# Fitting an antibody to a helix-turn-helix protein

The surface this antibody Fv covers is mostly helical and largely polar. It includes an asparagine-rich helix with an exposed isoleucine, the glycine-containing loop that follows, and a second patch near the C-terminus. It belongs to an HTH cro/C1-type domain-containing protein from the Terrabacteria group.

Target sequence: MSKVYLKKLGKNIRNARINNGLSQEKLAELIGKTRNYVGMVERAELNVSVKSLFDFAKVLNVEPKEFFEF

Starting antibody: VH: EVQLVESGGGLVQPGGSLRLSCAASGFDINFYGMHWVRQAPGKGLEWVASINPYLGLTYYADSVKGRFTISADTSKNTAYLQMNSLRAEDTAVYYCARLSGSINYPGHFQYWGQGTLVTVSS VL: DIQMTQSPSSLSASVGDRVTITCRASQSISDYLAWYQQKPGKAPKLLIYSADKLHSGVPSRFSGSRSGTDFTLTISSLQPEDFATYYCQQISLDGGLVVTFGQGTKVEIK

The two are predicted to dock like this:
């Protein structure tokens, strides 16, 4: 159940990254994380924290709620 | 309504310079960015350059690196392509284009300008 | 660099024919592939996004499909207004933004 939602959330983060023209490495740099961390979030291989979602939203210039519109 | 209008094309000699403009309306270029795509006469589409003004990022095709500079003036909602050291192979119609910005389905150019012709000839 | 190999480069067809155009990516690009139609003297027009999603206002005779790195644009029953050049396009973000178009397919009246 929650894995399905984490996959959808990860996809929306990835799509917002693409809309901003960012590689995973560049996005990781901007939020102070590793490229592997960004990859794991996008593939739902870890349970992303709410704090990290706010960091993603700020860098990607989206409202945090947009990540949950699926 | 999203609209993109290119201007600044014309005839220029090899080695010369030209600046193209892409005036945008219906959205904020600072957050959506802008892309230039060109098409030589009788040829296919070729991506040239992209800018993300919000993050201050620019990208260039290898064929134009070092000669072309993409920029934006967000107060005028306008992107520019400064083209230096022009060559005959730069002769093309230059389009500006914008990605859809869709969070569900990214990576496609939904909006295009009409194009502006650049001719590089003696 | 990701290469997009589009085929055929041109084809001749009659009104009512089923037309298929293929793009092959040299690497996985997921479903980040778009198809455009372009008529002489006009800007490209978006037809298909995300490999198989029909853009608003595009007739239902157009469809897209994906099998691995092979992508297909199909026109189920060619109409007079469909004679144009078609391009596929991908976006790559490995190490930075790169956009690549296929070489184009010119669809001509037989």
């Amino acid at each position: 159940m929650s894995k399905v939602y984490l996959k959808k959330l990860g996809k929306n983060i990835r799509n917002a990254r693409i809309n901003n023209g960012l590689s995973q490495e560049k996005l990781a740099e901007l939020i102070g994380k590793t490229r592997n961390y960004v990859g794991m979030v996008e593939r739902a291989e870890l349970n992303v924290s709410v704090k990290s979602l706010f960091d993603f939203a700020k860098v990607l210039n989206v409202e945090p709620k947009e990540f949950f519109e699926f | 309504e999203v609209q993109l209008v290119e201007s600044g094309g014309g005839l220029v000699q090899p080695g010369g310079s030209l600046r193209l403009s892409c005036a945008a309306s219906g959205f904020d270029i600072n957050f959506y960015g802008m892309h230039w795509v060109r098409q030589a006469p009788g040829k296919g589409l070729e991506w040239v350059a992209s800018i993300n003004p919000y993050l201050g990022l620019t990208y260039y095709a290898d064929s134009v690196k070092g000669r072309f500079t993409i920029s934006a003036d967000t107060s005028k909602n306008t992107a520019y392509l400064q083209m230096n050291s022009l060559r005959a192979e730069d002769t093309a119609v230059y389009y500006c284009a914008r990605l859809s910005g869709s969070i569900n389905y990214p990576g496609h150019f939904q909006y295009w300008g009409q194009g502006t012709l650049v001719t590089v000839s003696s | 660099d990701i290469q997009m190999t589009q085929s055929p480069s041109s084809l001749s067809a009659s009104v009512g024919d089923r037309v298929t155009i293929t793009c092959r990516a040299s690497q996985s690009i997921s479903d980040y592939l778009a198809w455009y139609q372009q008529k002489p003297g006009k800007a490209p027009k978006l037809l298909i996004y995300s490999a198989d999603k029909l853009h608003s206002g595009v007739p239902s005779r157009f469809s897209g499909s994906r099998s691995g790195t092979d992508f297909t644009l199909t026109i189920s029953s060619l109409q007079p207004e469909d004679f144009a050049t078609y391009y596929c396009q991908q976006i790559s973000l490995d190490g930075g933004l790169v956009v690549t178009f296929g070489q184009g397919t010119k669809v001509e009246i037989k």

All structures and outcomes here come from computer predictions, and none has been confirmed by experiment. Antibody residues are marked HC (heavy chain) or LC (light chain), and unmarked residues are the target's. Numbering runs sequentially along each chain.

## 1. LC L93V

LC L93, in CDR-L3, rests against target I18, G21 and L22. Is predicted binding impaired by shortening it to valine? Not at all; it's greatly enhanced, and this mutant becomes the current lead.

Valine keeps all three contacts and adds a backbone-to-backbone hydrogen bond with S23, while HC I103 picks up F67. The smaller side chain probably lets the two backbones draw together.

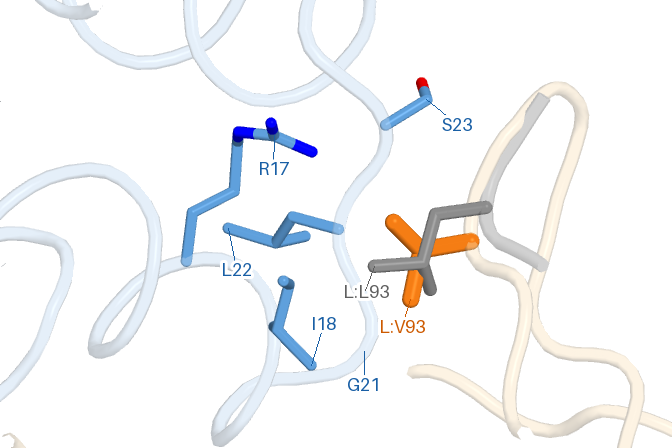
LC L93V beside target I18, G21, L22 and S23, with the old side chain gray, the new one orange and target residues blue. Throughout, dashed lines are the polar contacts of just the one model drawn; the discussion ignores those that don't recur across predictions.

## 2. HC P106L

HC P106, in CDR-H3, lies against N15 and I18. Does leucine make this a better binder in the model? No, a worse one.

Leucine holds N15 but loses I18. Contacts with N19 are reshuffled, and a new salt bridge from LC D31 to K11 doesn't compensate. Proline's rigid ring may shape the loop to fit this helix.

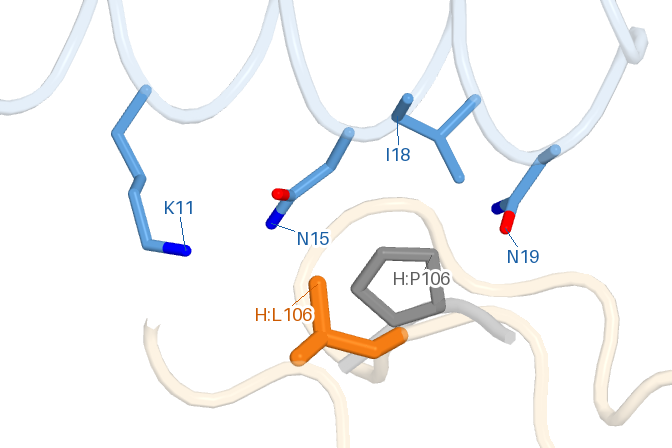
HC P106L with target K11, N15, I18 and N19.

## 3. HC L55I

In the current lead, HC L55 of CDR-H2 touches N20 and L22. What's the predicted outcome of swapping in isoleucine? A large reduction in binding.

The side chain trades both partners for V59, and HC N52 loses its bond to the N20 backbone. Branching closer to the main chain seems to disturb how the antibody sits.

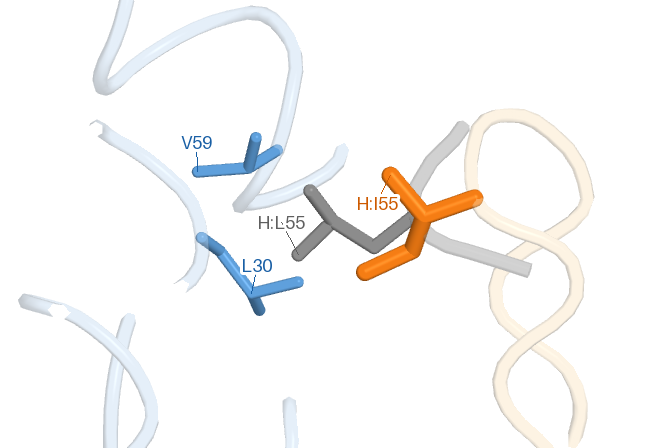
HC L55I with target L30 and V59, the old binder laid onto the new pose.

## 4. HC P106K

Back to the proline on N15 and I18. True or false: lysine here changes predicted binding very little. False; it deteriorates sharply.

Like leucine, lysine loses I18. It also brings a positive charge close to target K11, and that repulsion may explain the heavier penalty.

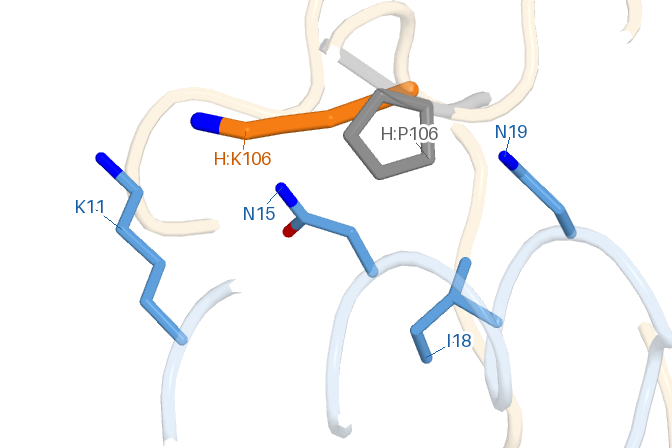
HC P106K with target K11, N15, I18 and N19.

## 5. HC N52D

HC N52, in CDR-H2, hydrogen-bonds to both the backbone and side chain of N20. Is predicted binding impaired by aspartate? Yes, severely.

The model can't place this mutant reliably, so there are no new contacts to interpret. Plausibly the site needs asparagine's hydrogen-bond donor, which aspartate replaces with a negative charge.

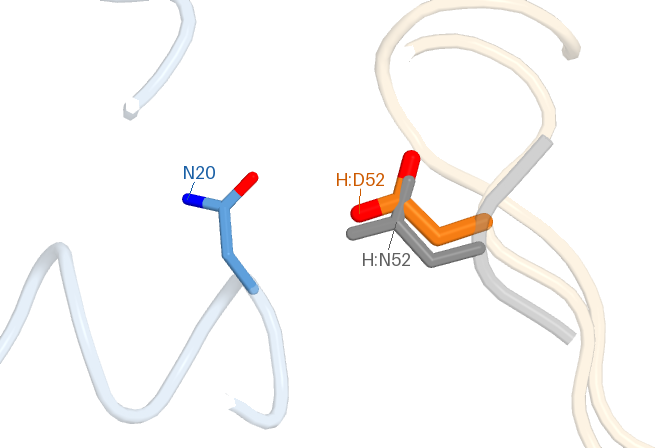
HC N52D with target N20.

## 6. LC D94G

LC D94, in CDR-L3, only grazes S23. Does glycine improve predicted binding? No, it weakens it.

Glycine grazes S23 too, and LC V93 now leans on that serine. The contacts don't explain the decline.

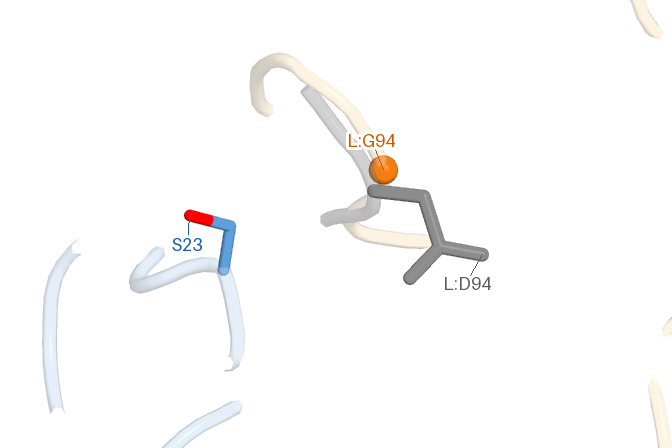
LC D94G with target S23.

## 7. HC S102I and LC L97K

HC S102, in CDR-H3, bonds to N19 through its backbone, and LC L97, in CDR-L3, sits against G21. What's the computed outcome of mutating them to isoleucine and lysine, respectively? A steep drop in binding.

Isoleucine keeps the N19 bond and adds packing on A16 and V62. Lysine finds no stable partner, and HC N104 loses its backbone bond to N15. This mutant alone can't tell us which mutation is responsible.

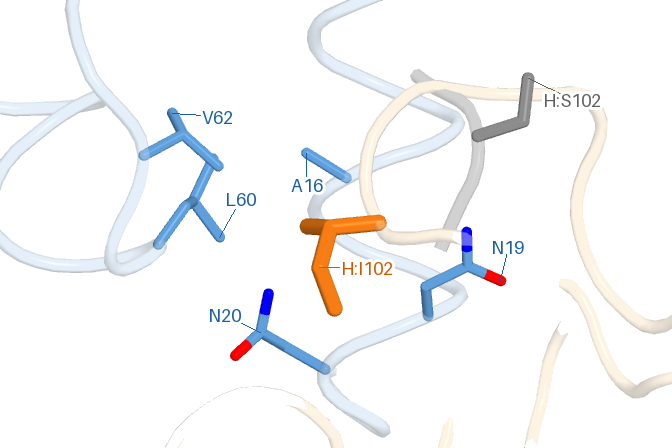
HC S102I with target A16, N19, N20, L60 and V62, the old binder laid onto the new pose.

## 8. LC L97K

Now the leucine on G21 is mutated by itself. True or false: lysine makes little difference to predicted binding. False; it gets much worse.

The G21 contact disappears again, and HC I103 slips off A16 and F67. Glycine leaves its backbone exposed, which a nonpolar side chain probably covers better than a charged one. This mutation could account for the previous drop, leaving the effect of HC S102I unknown.

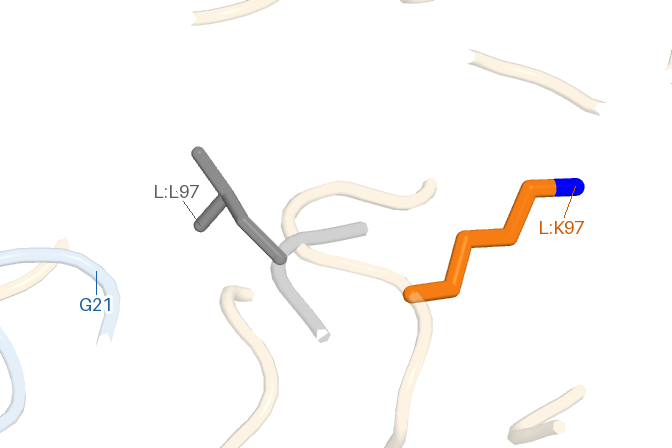
LC L97K with target G21.

## 9. LC I91E

LC I91, in CDR-L3, just brushes I18. Is modelled binding impaired by glutamate? Yes, heavily.

Glutamate makes no lasting contact. LC Y32 and LC V93 both leave I18, and the valine also loses G21, although LC D94 gains a salt bridge with R17. A charge here appears to break up the hydrophobic cluster around I18.

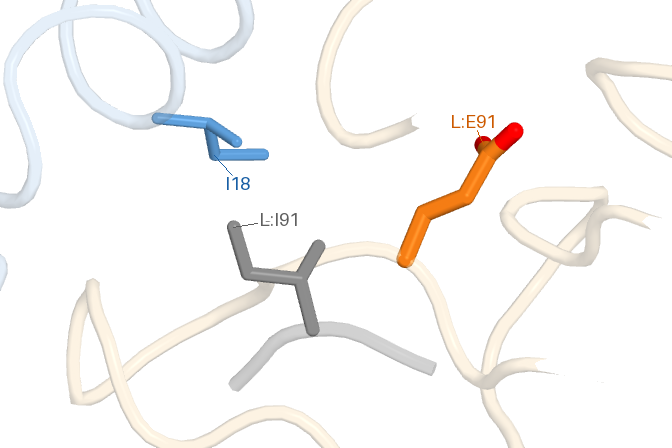
LC I91E with target I18.

## 10. HC I103M and LC D94Y

HC I103, in CDR-H3, nestles against N12, A16, E66 and F67, with its backbone bonded to N15. LC D94 skims S23. Do methionine and tyrosine, respectively, make a better predicted binder? No, a worse one.

Methionine keeps every contact and adds V62, while tyrosine still hardly meets S23. The contacts offer no explanation, and neither mutation can be singled out, though both mutants lacking LC D94 have fared worse.

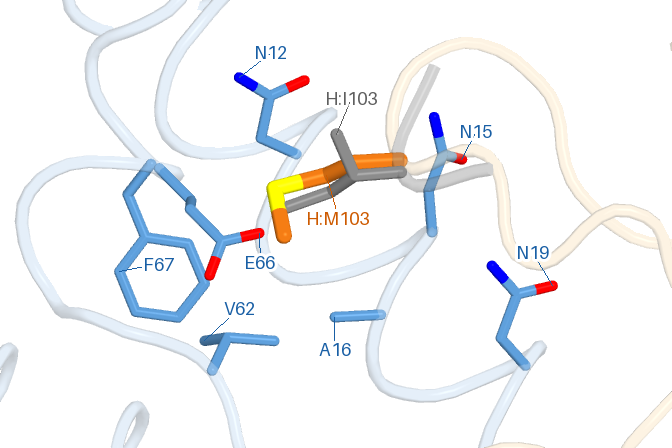
HC I103M with target N12, N15, A16, V62, E66 and F67.

## 11. LC Y32H

LC Y32, in CDR-L1, hydrogen-bonds to R14 and N15 and packs against I18. What's the predicted outcome of histidine? A reduction in binding.

All three contacts become faint, and HC P106 loses I18 too, despite new CDR-H3 bonds to N12 and N19. Histidine is probably too short to do the work of tyrosine's ring and hydroxyl.

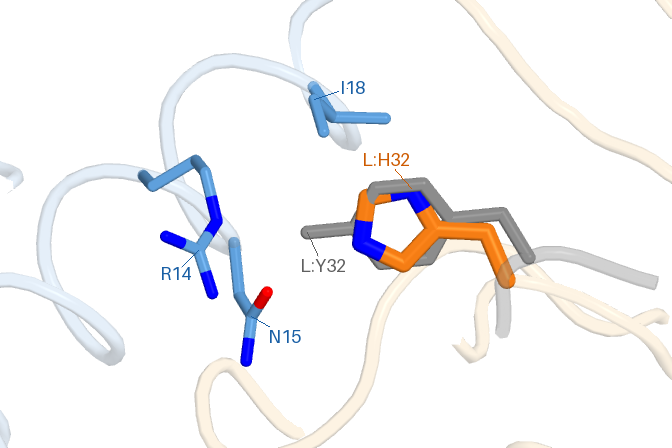
LC Y32H with target R14, N15 and I18.

## 12. HC G107L

HC G107, in CDR-H3, makes only glancing contact with N19. True or false: leucine leaves predicted binding about the same. False; it deteriorates.

Leucine reaches I18, but HC P106 loses that contact, and HC N104 loses its bond to N15. The added bulk likely pushes the loop out of position.

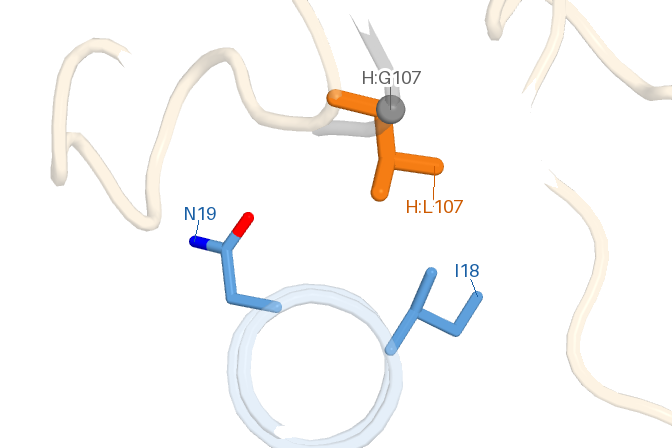
HC G107L with target I18 and N19.

## 13. HC N104K

HC N104, in CDR-H3, holds N15 through a backbone hydrogen bond. Is predicted binding impaired by lysine? No, it's enhanced, and this mutant is now the current lead.

The backbone bond survives, while HC I103 trades A16 and F67 for V62. These contacts don't clearly explain the gain, but attraction to the acidic E69 nearby may contribute.

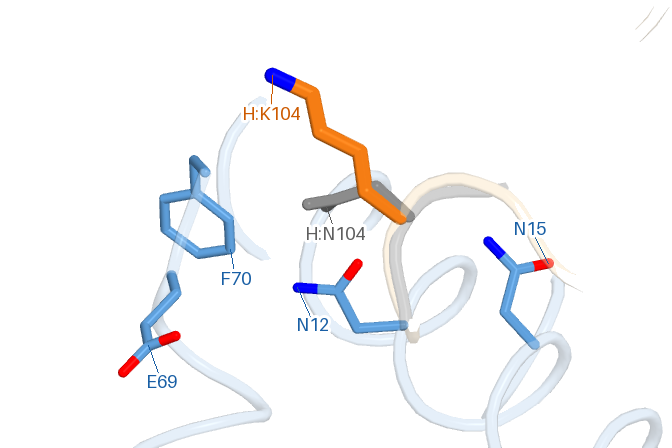
HC N104K with target N12, N15, E69 and F70.

## 14. HC L55F and HC S102T

In the current lead, HC L55 touches L22 and L30, and the HC S102 backbone bonds to N19. Do phenylalanine and threonine, respectively, make a better binder in the model? No, a far worse one.

Threonine keeps the N19 bond. Phenylalanine adds N20 and V59, but HC N52 loses a bond to N20, and HC Y54 loses one to the K58 backbone. The ring may crowd its neighbors, although threonine could share the blame.

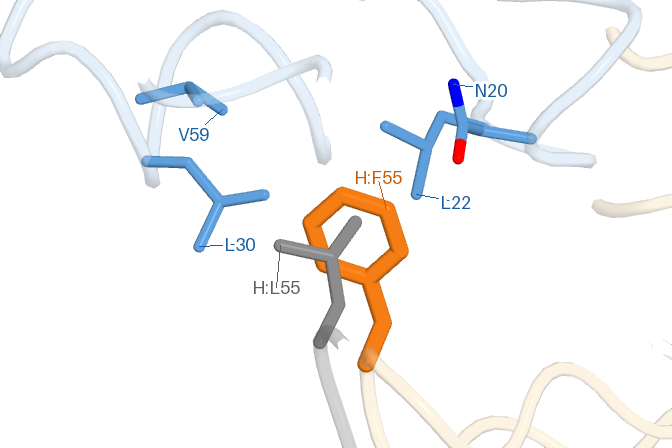
HC L55F with target N20, L22, L30 and V59.

## 15. HC Y54R and HC Y105I

HC Y54, in CDR-H2, bonds to the K58 backbone and rests on N61. HC Y105, in CDR-H3, scarcely touches N15. What's the predicted outcome of arginine and isoleucine, respectively? An improvement in binding, so both mutations join the current lead.

Arginine keeps N61 and hydrogen-bonds to N20 and the V59 backbone, while isoleucine merely brushes N19. HC L57 gains L22 and HC L99 gains N19, though HC N52 and HC G101 each give up a hydrogen bond. Arginine's long reach and multiple donors may suit this polar patch, but the credit belongs to the pair.

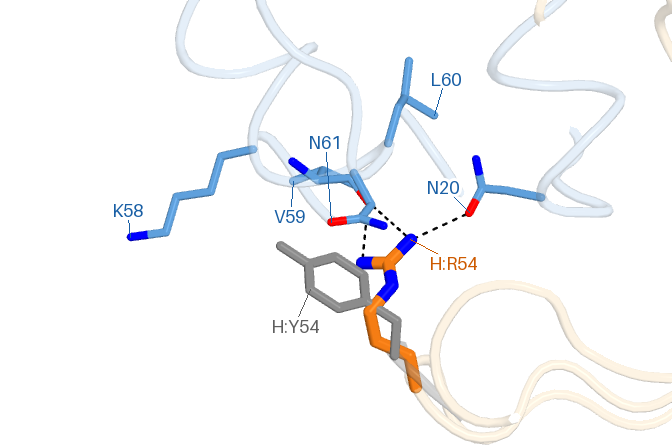
HC Y54R with target N20, K58, V59 and N61.

## The final design

The best design carries LC L93V, HC N104K, HC Y54R and HC Y105I. It is predicted to bind far better than the starting antibody, with a confidently modelled interface in which HC K104 touches E69.

Final antibody: VH: EVQLVESGGGLVQPGGSLRLSCAASGFDINFYGMHWVRQAPGKGLEWVASINPRLGLTYYADSVKGRFTISADTSKNTAYLQMNSLRAEDTAVYYCARLSGSIKIPGHFQYWGQGTLVTVSS VL: DIQMTQSPSSLSASVGDRVTITCRASQSISDYLAWYQQKPGKAPKLLIYSADKLHSGVPSRFSGSRSGTDFTLTISSLQPEDFATYYCQQISVDGGLVVTFGQGTKVEIK

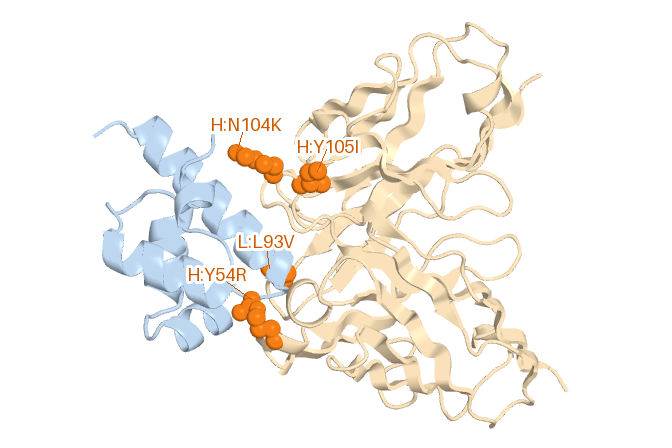
The final complex, with the target pale blue, the binder pale orange and side chains that differ from the start as orange spheres.

## What this target wants

Around target I18, G21 and L22, the predictions favor a snug nonpolar surface: valine at LC 93, isoleucine at LC 91, leucine at LC 97 and tyrosine at LC 32, whose hydroxyl also bonds to the helix. Along N15 and N19, they favor backbone hydrogen bonds from a CDR-H3 that keeps HC P106 and HC G107, with HC I103 packed toward F67 and lysine at HC 104. At N20, they favor asparagine at HC 52 and leucine at HC 55, with arginine at HC 54 supported only alongside HC Y105I.

They disfavor charges at LC 91, LC 97 and HC 52, a positive side chain at HC 106 near target K11, bulk at HC 107, and removal of LC D94. Extra contacts alone are a poor guide, since several mutants gain them while losing predicted binding.